# Mutations at the interface of a minibinder and a cold-shock protein

The target is a cold-shock protein from Alphaproteobacteria.

Target sequence: MQKGNVAWFSAGKGFGFITPEGSSEDIYINIKIVRDAGFEALESGQAVGYETGEGQDGRPSVVKLTLL

Starting minibinder sequence: SSEIDYEPFVSFFMRVFRRRHGGNTRLATKVLKKADEKGLDRFERLGARAIKDGDEEAEKEFEKIMDEVVREVEEEEARSQ

The two are predicted to dock like this:
Amino acid sequence: MQKGNVAWFSAGKGFGFITPEGSSEDIYINIKIVRDAGFEALESGQAVGYETGEGQDGRPSVVKLTLL
Amino acid sequence: SSEIDYEPFVSFFMRVFRRRHGGNTRLATKVLKKADEKGLDRFERLGARAIKDGDEEAEKEFEKIMDEVVREVEEEEARSQ
């Protein structure tokens, strides 16, 4: 499980990004993943654990979210 | 009703951004946040048209708006120093 903080999340558009601990390369997260964890939205700065997988076009995206 | 799937849109955005402005992912996500805050419906429609139809003119206009928002983000960051 990797750790990071929510960079920002748009509940209206249904996506956002997580900033990994020790990295400046933000990772895409879709609202589907947030809902799979039992929530409807995330807040900027919120501490999270996550797992990544291959997203569209080979870019990493969050496939599992855990609120810390 | 039409369901908006932003994953292909974001993927397209990141690809165009890398081509035009380099691999600075942190800047790219700030630019995308700014575009969302501004409520740029035209930006999103142009991106969707470029993706779905291969509309080269829509892509050029998409790029123009992206460059304007990049400039705005860079200016805001400079003023915050």

All structures and binding outcomes described here are computed predictions, not measurements.

## Contacts around target Y28 and K13

The first mutant changes E to D at position 7, in binder helix 1, where the glutamate rests against target Y28 and Q56. Predicted binding is weaker, and the starting design remains the incumbent. D7 touches target F15 and makes a backbone hydrogen bond to Y28. Binder Y6 leaves target K13 and F15 for Y28, and binder D36 loses its hydrogen bond to target S10. The cost may lie in this rearrangement more than in the aspartate itself.

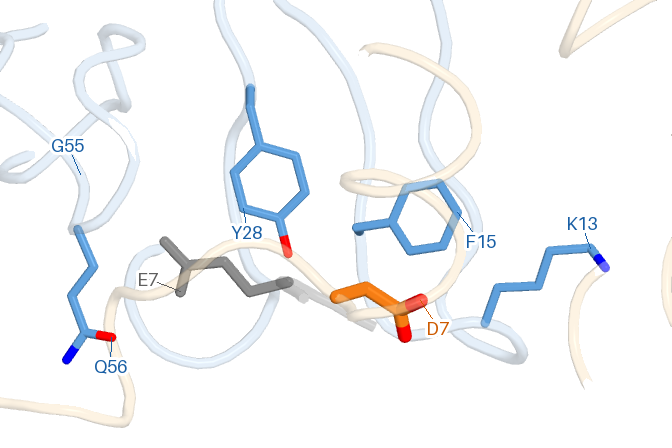
E to D at binder position 7 is shown with target K13, F15, Y28 and Q56, with the old side chain in gray, the new one in orange and target residues in blue. Throughout, dashed lines are the polar contacts of just the one model drawn; the text counts only contacts that most of the models share.

In helix 2, D to Y at position 36 replaces an aspartate that hydrogen bonds to target S10 and forms a salt bridge with K13. The modelled interface deteriorates, and D36 stays. The tyrosine lies against target W8, K13 and F15 but makes neither polar interaction. Aromatic contact apparently does not make up for a well-placed carboxylate.

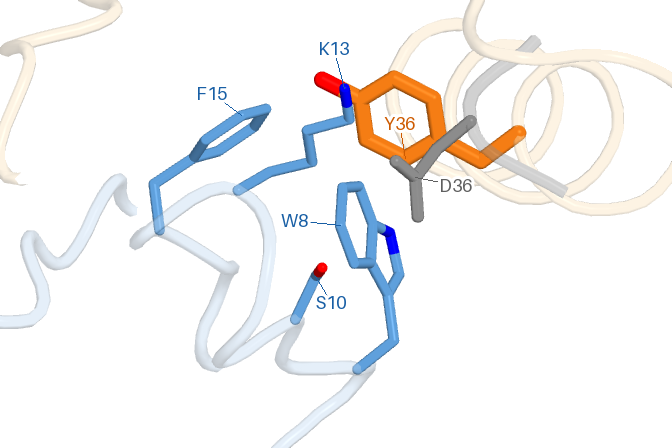
D to Y at binder position 36 is shown with target W8, S10, K13 and F15.

E to D at position 44 shortens a helix 3 side chain that lies against target K13 and pairs with its charge. Predicted binding is stronger, and this mutant becomes the incumbent. D44 keeps the salt bridge without the accompanying packing, while binder L32 loses contact with target F15. A shorter acid may hold the lysine at a smaller cost in flexibility, although the contacts alone do not explain the gain.

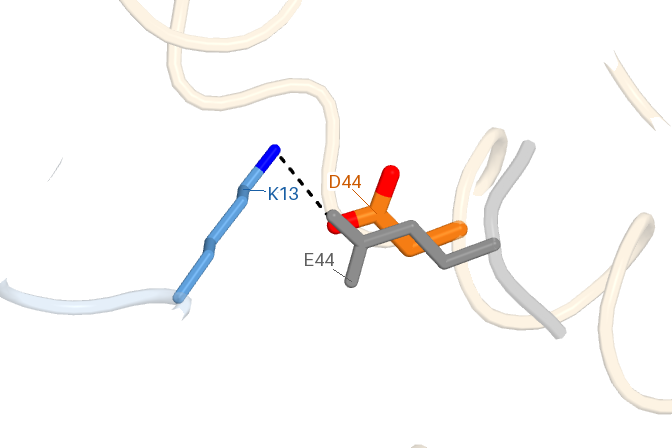
E to D at binder position 44 is shown with target K13.

## The aromatic patch and its border with helix 1

Binder L32, in helix 2, sits against the rings of target W8 and F17. With L to N at position 32, predicted binding is much weaker, so the leucine is retained. Asparagine reaches the same rings, but binder M14 loses target F17. Elsewhere, binder T25 gains a hydrogen bond to the backbone of target D26, and binder D36 meets target W8. A polar amide is probably a poor match for this patch, since it must shed water without finding a hydrogen-bond partner.

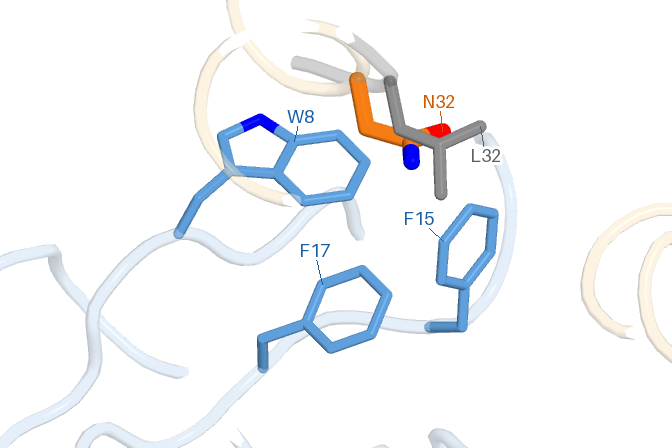
L to N at binder position 32 is shown with target W8, F15 and F17.

E to N at position 7 puts a shorter, neutral residue in place of the glutamate beside target Y28 and Q56. The modelled interface deteriorates sharply, and the mutation is dropped. N7 contacts Y28 and makes a backbone hydrogen bond to it, and binder I4 reaches target V63. However, binder Y6 again loses target K13 and F15, and binder T29 loses its hydrogen bond to target D26. Both the displaced tyrosine and the missing charge may contribute.

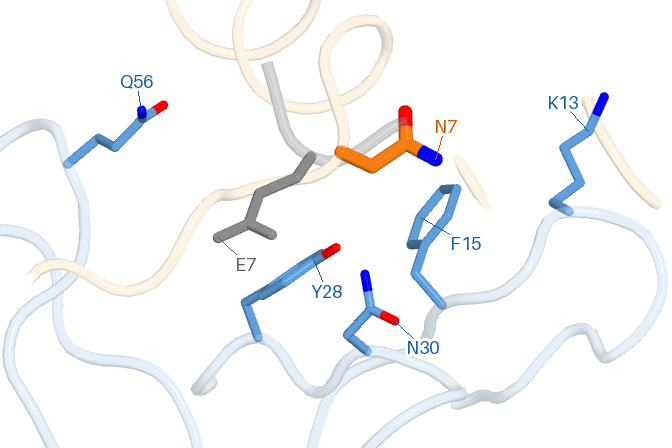
E to N at binder position 7 is shown with target K13, F15, Y28, N30 and Q56.

Further along helix 1, M to K at position 14 replaces a methionine that spans target F17 and R59. Predicted binding weakens, leaving the incumbent in place. The lysine keeps F17 but loses R59, and a salt bridge between binder R26 and target D26 disappears. Repulsion between the new positive charge and the target arginine is a plausible cause.

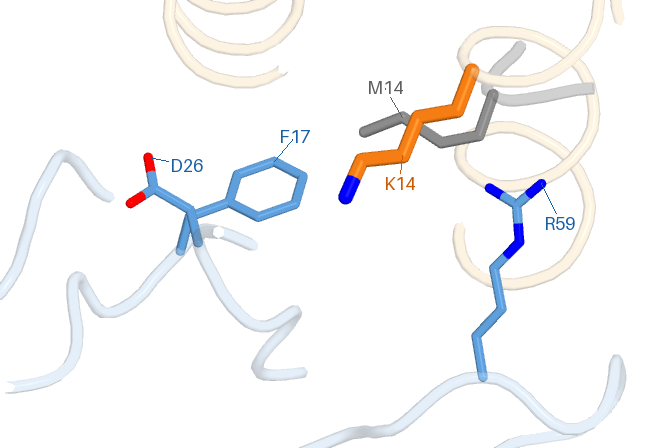
M to K at binder position 14 is shown with target F17, D26 and R59.

P to L at position 8 alters a helix 1 residue that only grazes target Q56. Predicted binding is essentially unchanged, and the incumbent keeps its proline. Leucine makes equally marginal contact with Q56, although binder R15 now rests against target D57. The extra hydrophobic bulk seems to find little surface to cover.

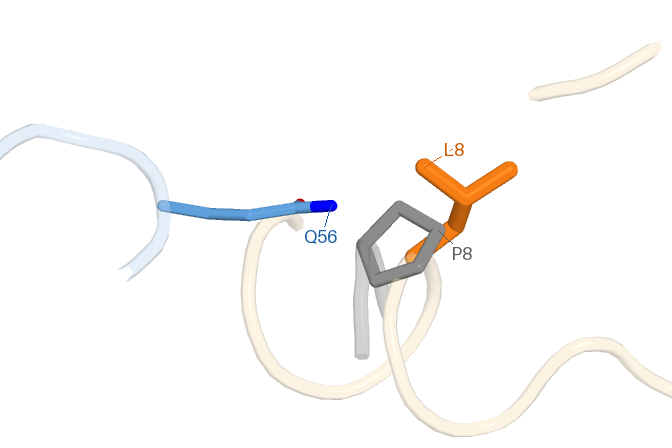
P to L at binder position 8 is shown with target Q56.

The ring of binder Y6, also in helix 1, lies against target K13 and F15. Changing Y to E at position 6 makes predicted binding much weaker, and the mutant is set aside. The glutamate sits at a different site, touching target Y28 and Q56 and forming a salt bridge with R59. That charge pair appears to be no substitute for an aromatic ring against the phenylalanine and the lysine's hydrocarbon chain.

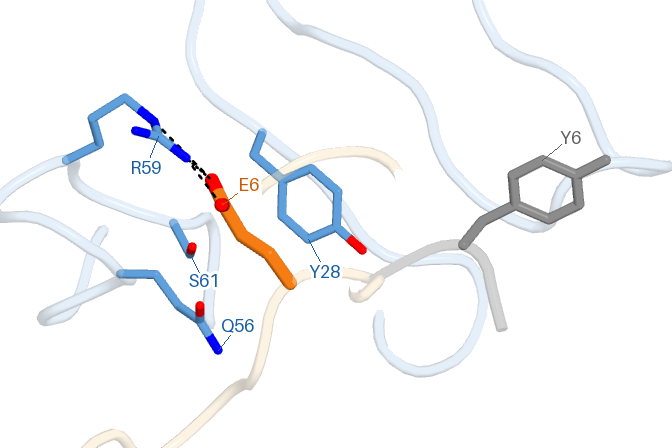
Y to E at binder position 6 is shown with target Y28, Q56, R59 and S61, with the earlier binder superimposed on the new pose.

L to M at position 32 keeps a hydrophobic residue where the leucine meets target W8 and F17. The modelled interface deteriorates, and L32 stays. Methionine touches both rings and also F15, and binder T25, T29 and D36 add contacts with target D26 or W8. Yet binder M14 loses target R59, and binder R26 loses its salt bridge to target D26. The longer, more flexible chain may fit less precisely, which suggests that added contacts need not mean a better fit.

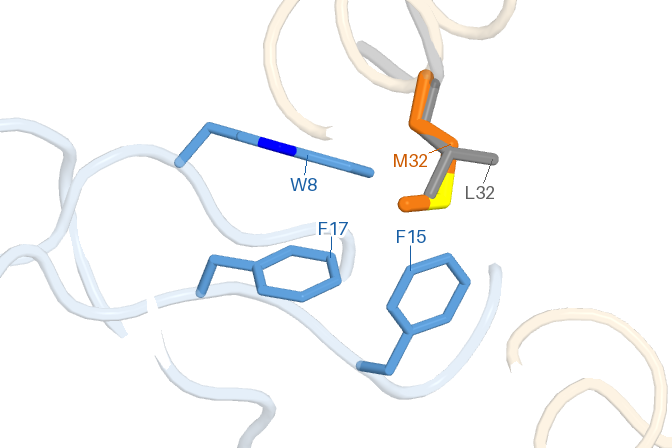
L to M at binder position 32 is shown with target W8, F15 and F17.

P to A at position 8 exchanges the proline at the fringe of target Q56 for a small residue that favors helices. The modelled interface neither improves nor deteriorates appreciably, and the incumbent stands. Alanine also just brushes Q56. Taken with the leucine mutant, this suggests that the position contributes little to the interface.

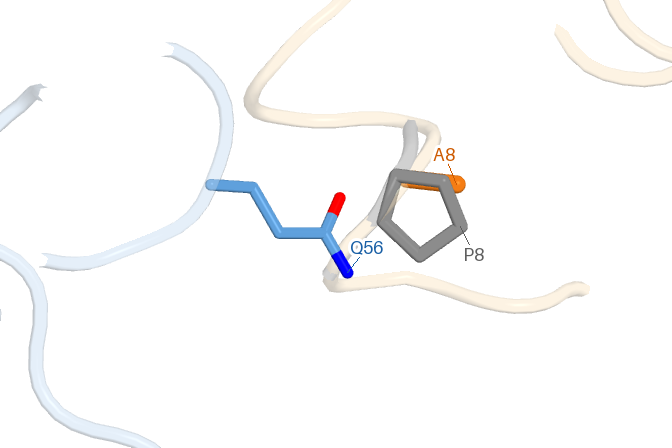
P to A at binder position 8 is shown with target Q56.

## The surfaces around target W8 and Y28

Binder T29, in helix 2, makes a backbone hydrogen bond to target W8, touches F17 and D26, and hydrogen bonds to D26. With T to R at position 29, predicted binding is weaker, and the mutation is not kept. Arginine still touches F17, forms a salt bridge with D26 and bonds to the backbone of target S24, but the W8 bond is gone. Binder R26 loses its own salt bridge to target D26, and binder M14 loses target R59. The long side chain probably crowds the site and takes over an existing charge partner.

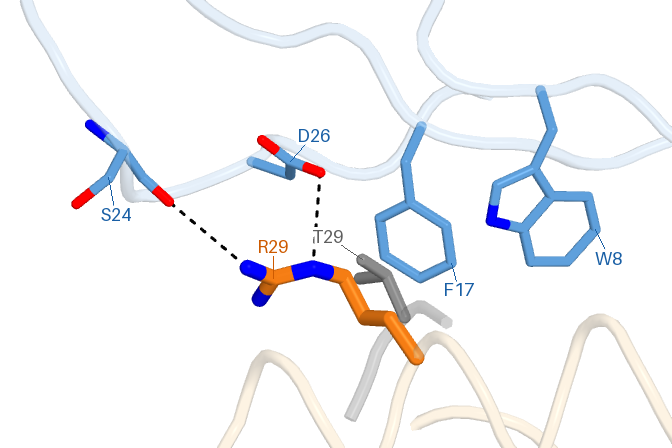
T to R at binder position 29 is shown with target W8, F17, S24 and D26.

The next mutant changes E to D at position 7 of the incumbent, shortening the acid that contacts target Y28 and Q56. The modelled interface improves, and D7 is carried forward with D44. The aspartate keeps both contacts and adds hydrogen bonds to target Y28 and N30, which likely account for the gain. Unlike in the first mutant, binder Y6 holds on to target K13 and F15. The two backgrounds differ only at position 44, which also engages K13, so the effect of D7 may depend on that residue.

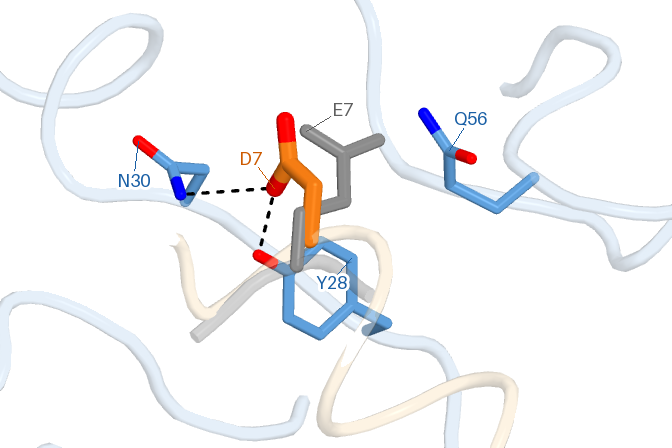
E to D at binder position 7 is shown with target Y28, N30 and Q56.

L to I at position 32 moves the branch point of the side chain facing target W8 and F17. Predicted binding is far weaker, and the incumbent is unchanged. Isoleucine touches these rings and F15, but binder T29 loses its backbone hydrogen bond to W8, and binder D7 loses target Q56. Branching next to the backbone may alter how helix 2 sits. With asparagine and methionine also disfavored, the site seems to select for leucine's shape as well as its hydrophobicity.

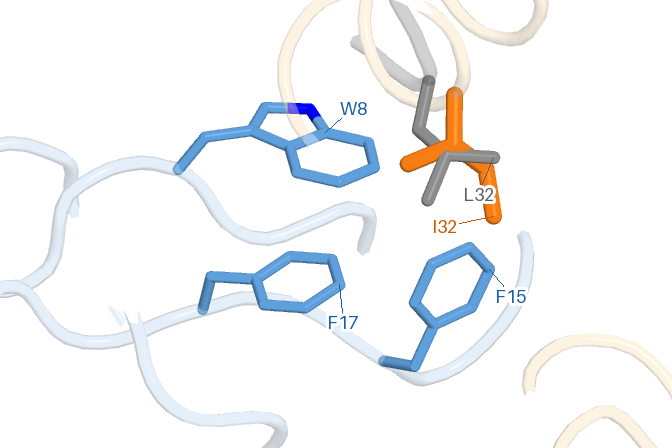
L to I at binder position 32 is shown with target W8, F15 and F17.

## From target K13 across to D26

Y to Q at position 6 substitutes a neutral amide for the ring that covers target K13 and F15. The modelled interface deteriorates severely, and Y6 is retained. The mutant cannot be placed reliably on the target, so its contacts cannot be interpreted. Because glutamine and glutamate both fare badly, loss of the ring is a likelier common cause than charge.

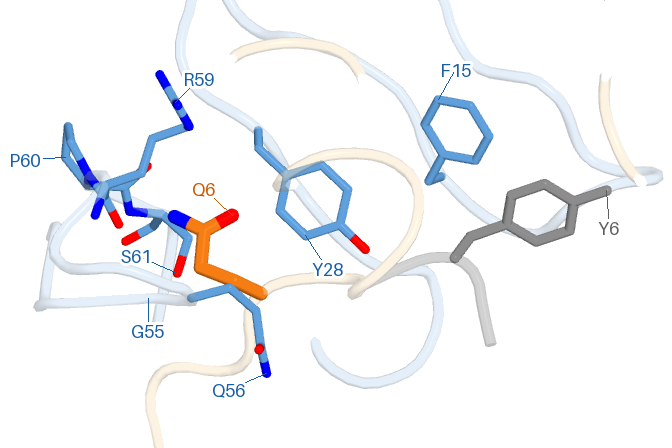
Y to Q at binder position 6 is shown near target F15, Y28, Q56 and R59, with the mutant superimposed on the earlier design's pose.

D to E at position 36 lengthens the acid that hydrogen bonds to target S10 and pairs with K13. The result is much weaker predicted binding, and the aspartate stays. Glutamate keeps the hydrogen bond and touches both residues, but forms no salt bridge. Binder D7 and S11 also lose contact with target Q56. As with tyrosine here, the missing K13 salt bridge is a likely cause, suggesting that the charge must sit at the right distance from the helix.

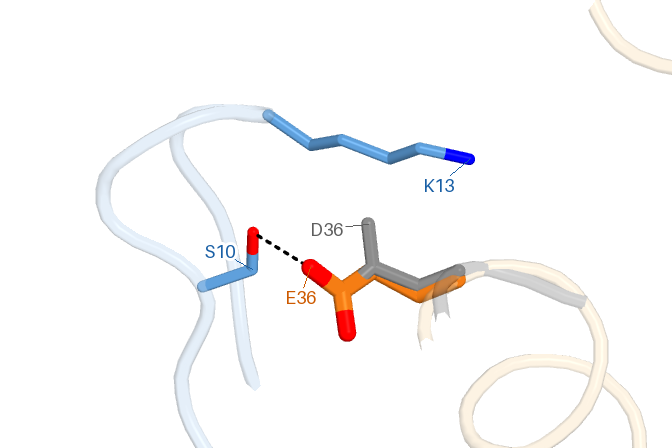
D to E at binder position 36 is shown with target S10 and K13.

T to S at position 29 removes a methyl group from the threonine that touches target F17 and bonds to W8 and D26. Predicted binding is stronger, and the mutant becomes the incumbent. Serine preserves these interactions and adds a further hydrogen bond to W8. Binder T25 gains a bond to the backbone of target D26, while binder D7 and S11 lose target Q56. The smaller side chain may let helix 2 settle into better hydrogen-bonding geometry.

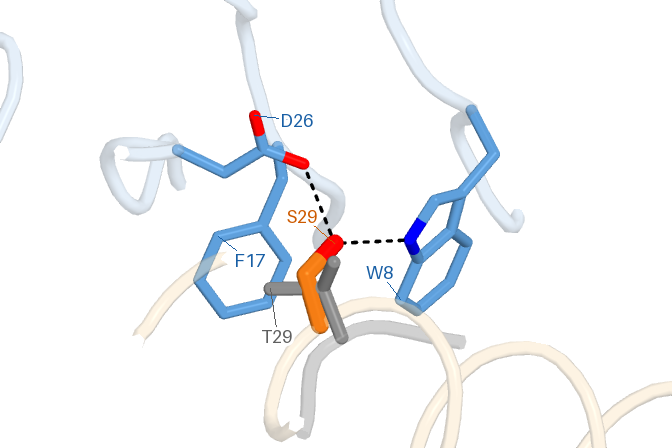
T to S at binder position 29 is shown with target W8, F17 and D26.

## The whole interface

The best design combines E to D at position 7, T to S at position 29 and E to D at position 44. Its predicted binding is much stronger than that of the starting design, and its interface is modelled with confidence.

Final sequence: SSEIDYDPFVSFFMRVFRRRHGGNTRLASKVLKKADEKGLDRFDRLGARAIKDGDEEAEKEFEKIMDEVVREVEEEEARSQ

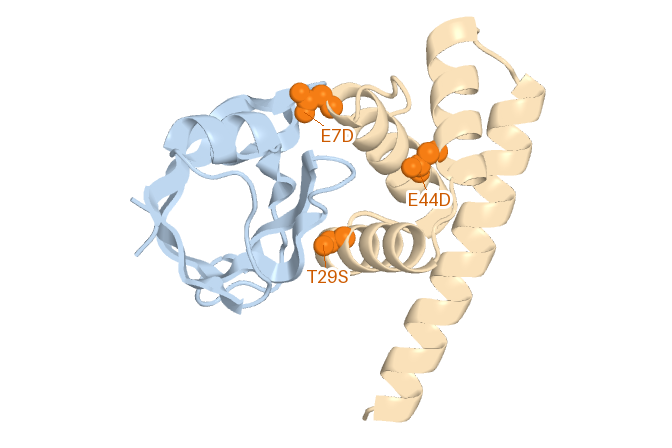
The final complex is shown with the target in pale blue, the binder in pale orange and the side chains that differ from the start as orange spheres.

The predictions favor a binder that covers the target's aromatic residues with well-fitted hydrophobic side chains. This means tyrosine at position 6 against target K13 and F15, methionine at 14 against F17 and R59, and leucine at 32 against W8, F15 and F17. Binder V10 and K33 also touch this patch, and binder S11, R15, T25 and R26 make polar contacts with target loops, but none of these is tested by mutation.

Around the patch, the predictions favor short polar side chains. Aspartates at positions 36 and 44 pair with target K13, and serine at 29 bonds to target W8 and D26. Aspartate at 7, favored only in the background containing D44, bonds to target Y28 and N30 and pairs with target K32 in the final model. Position 8 tolerates proline, leucine or alanine.

The predictions disfavor trading the ring at position 6 for a polar chain, asparagine at 7, lysine at 14, arginine at 29 and larger residues at 36. At position 32, even close relatives of leucine weaken predicted binding.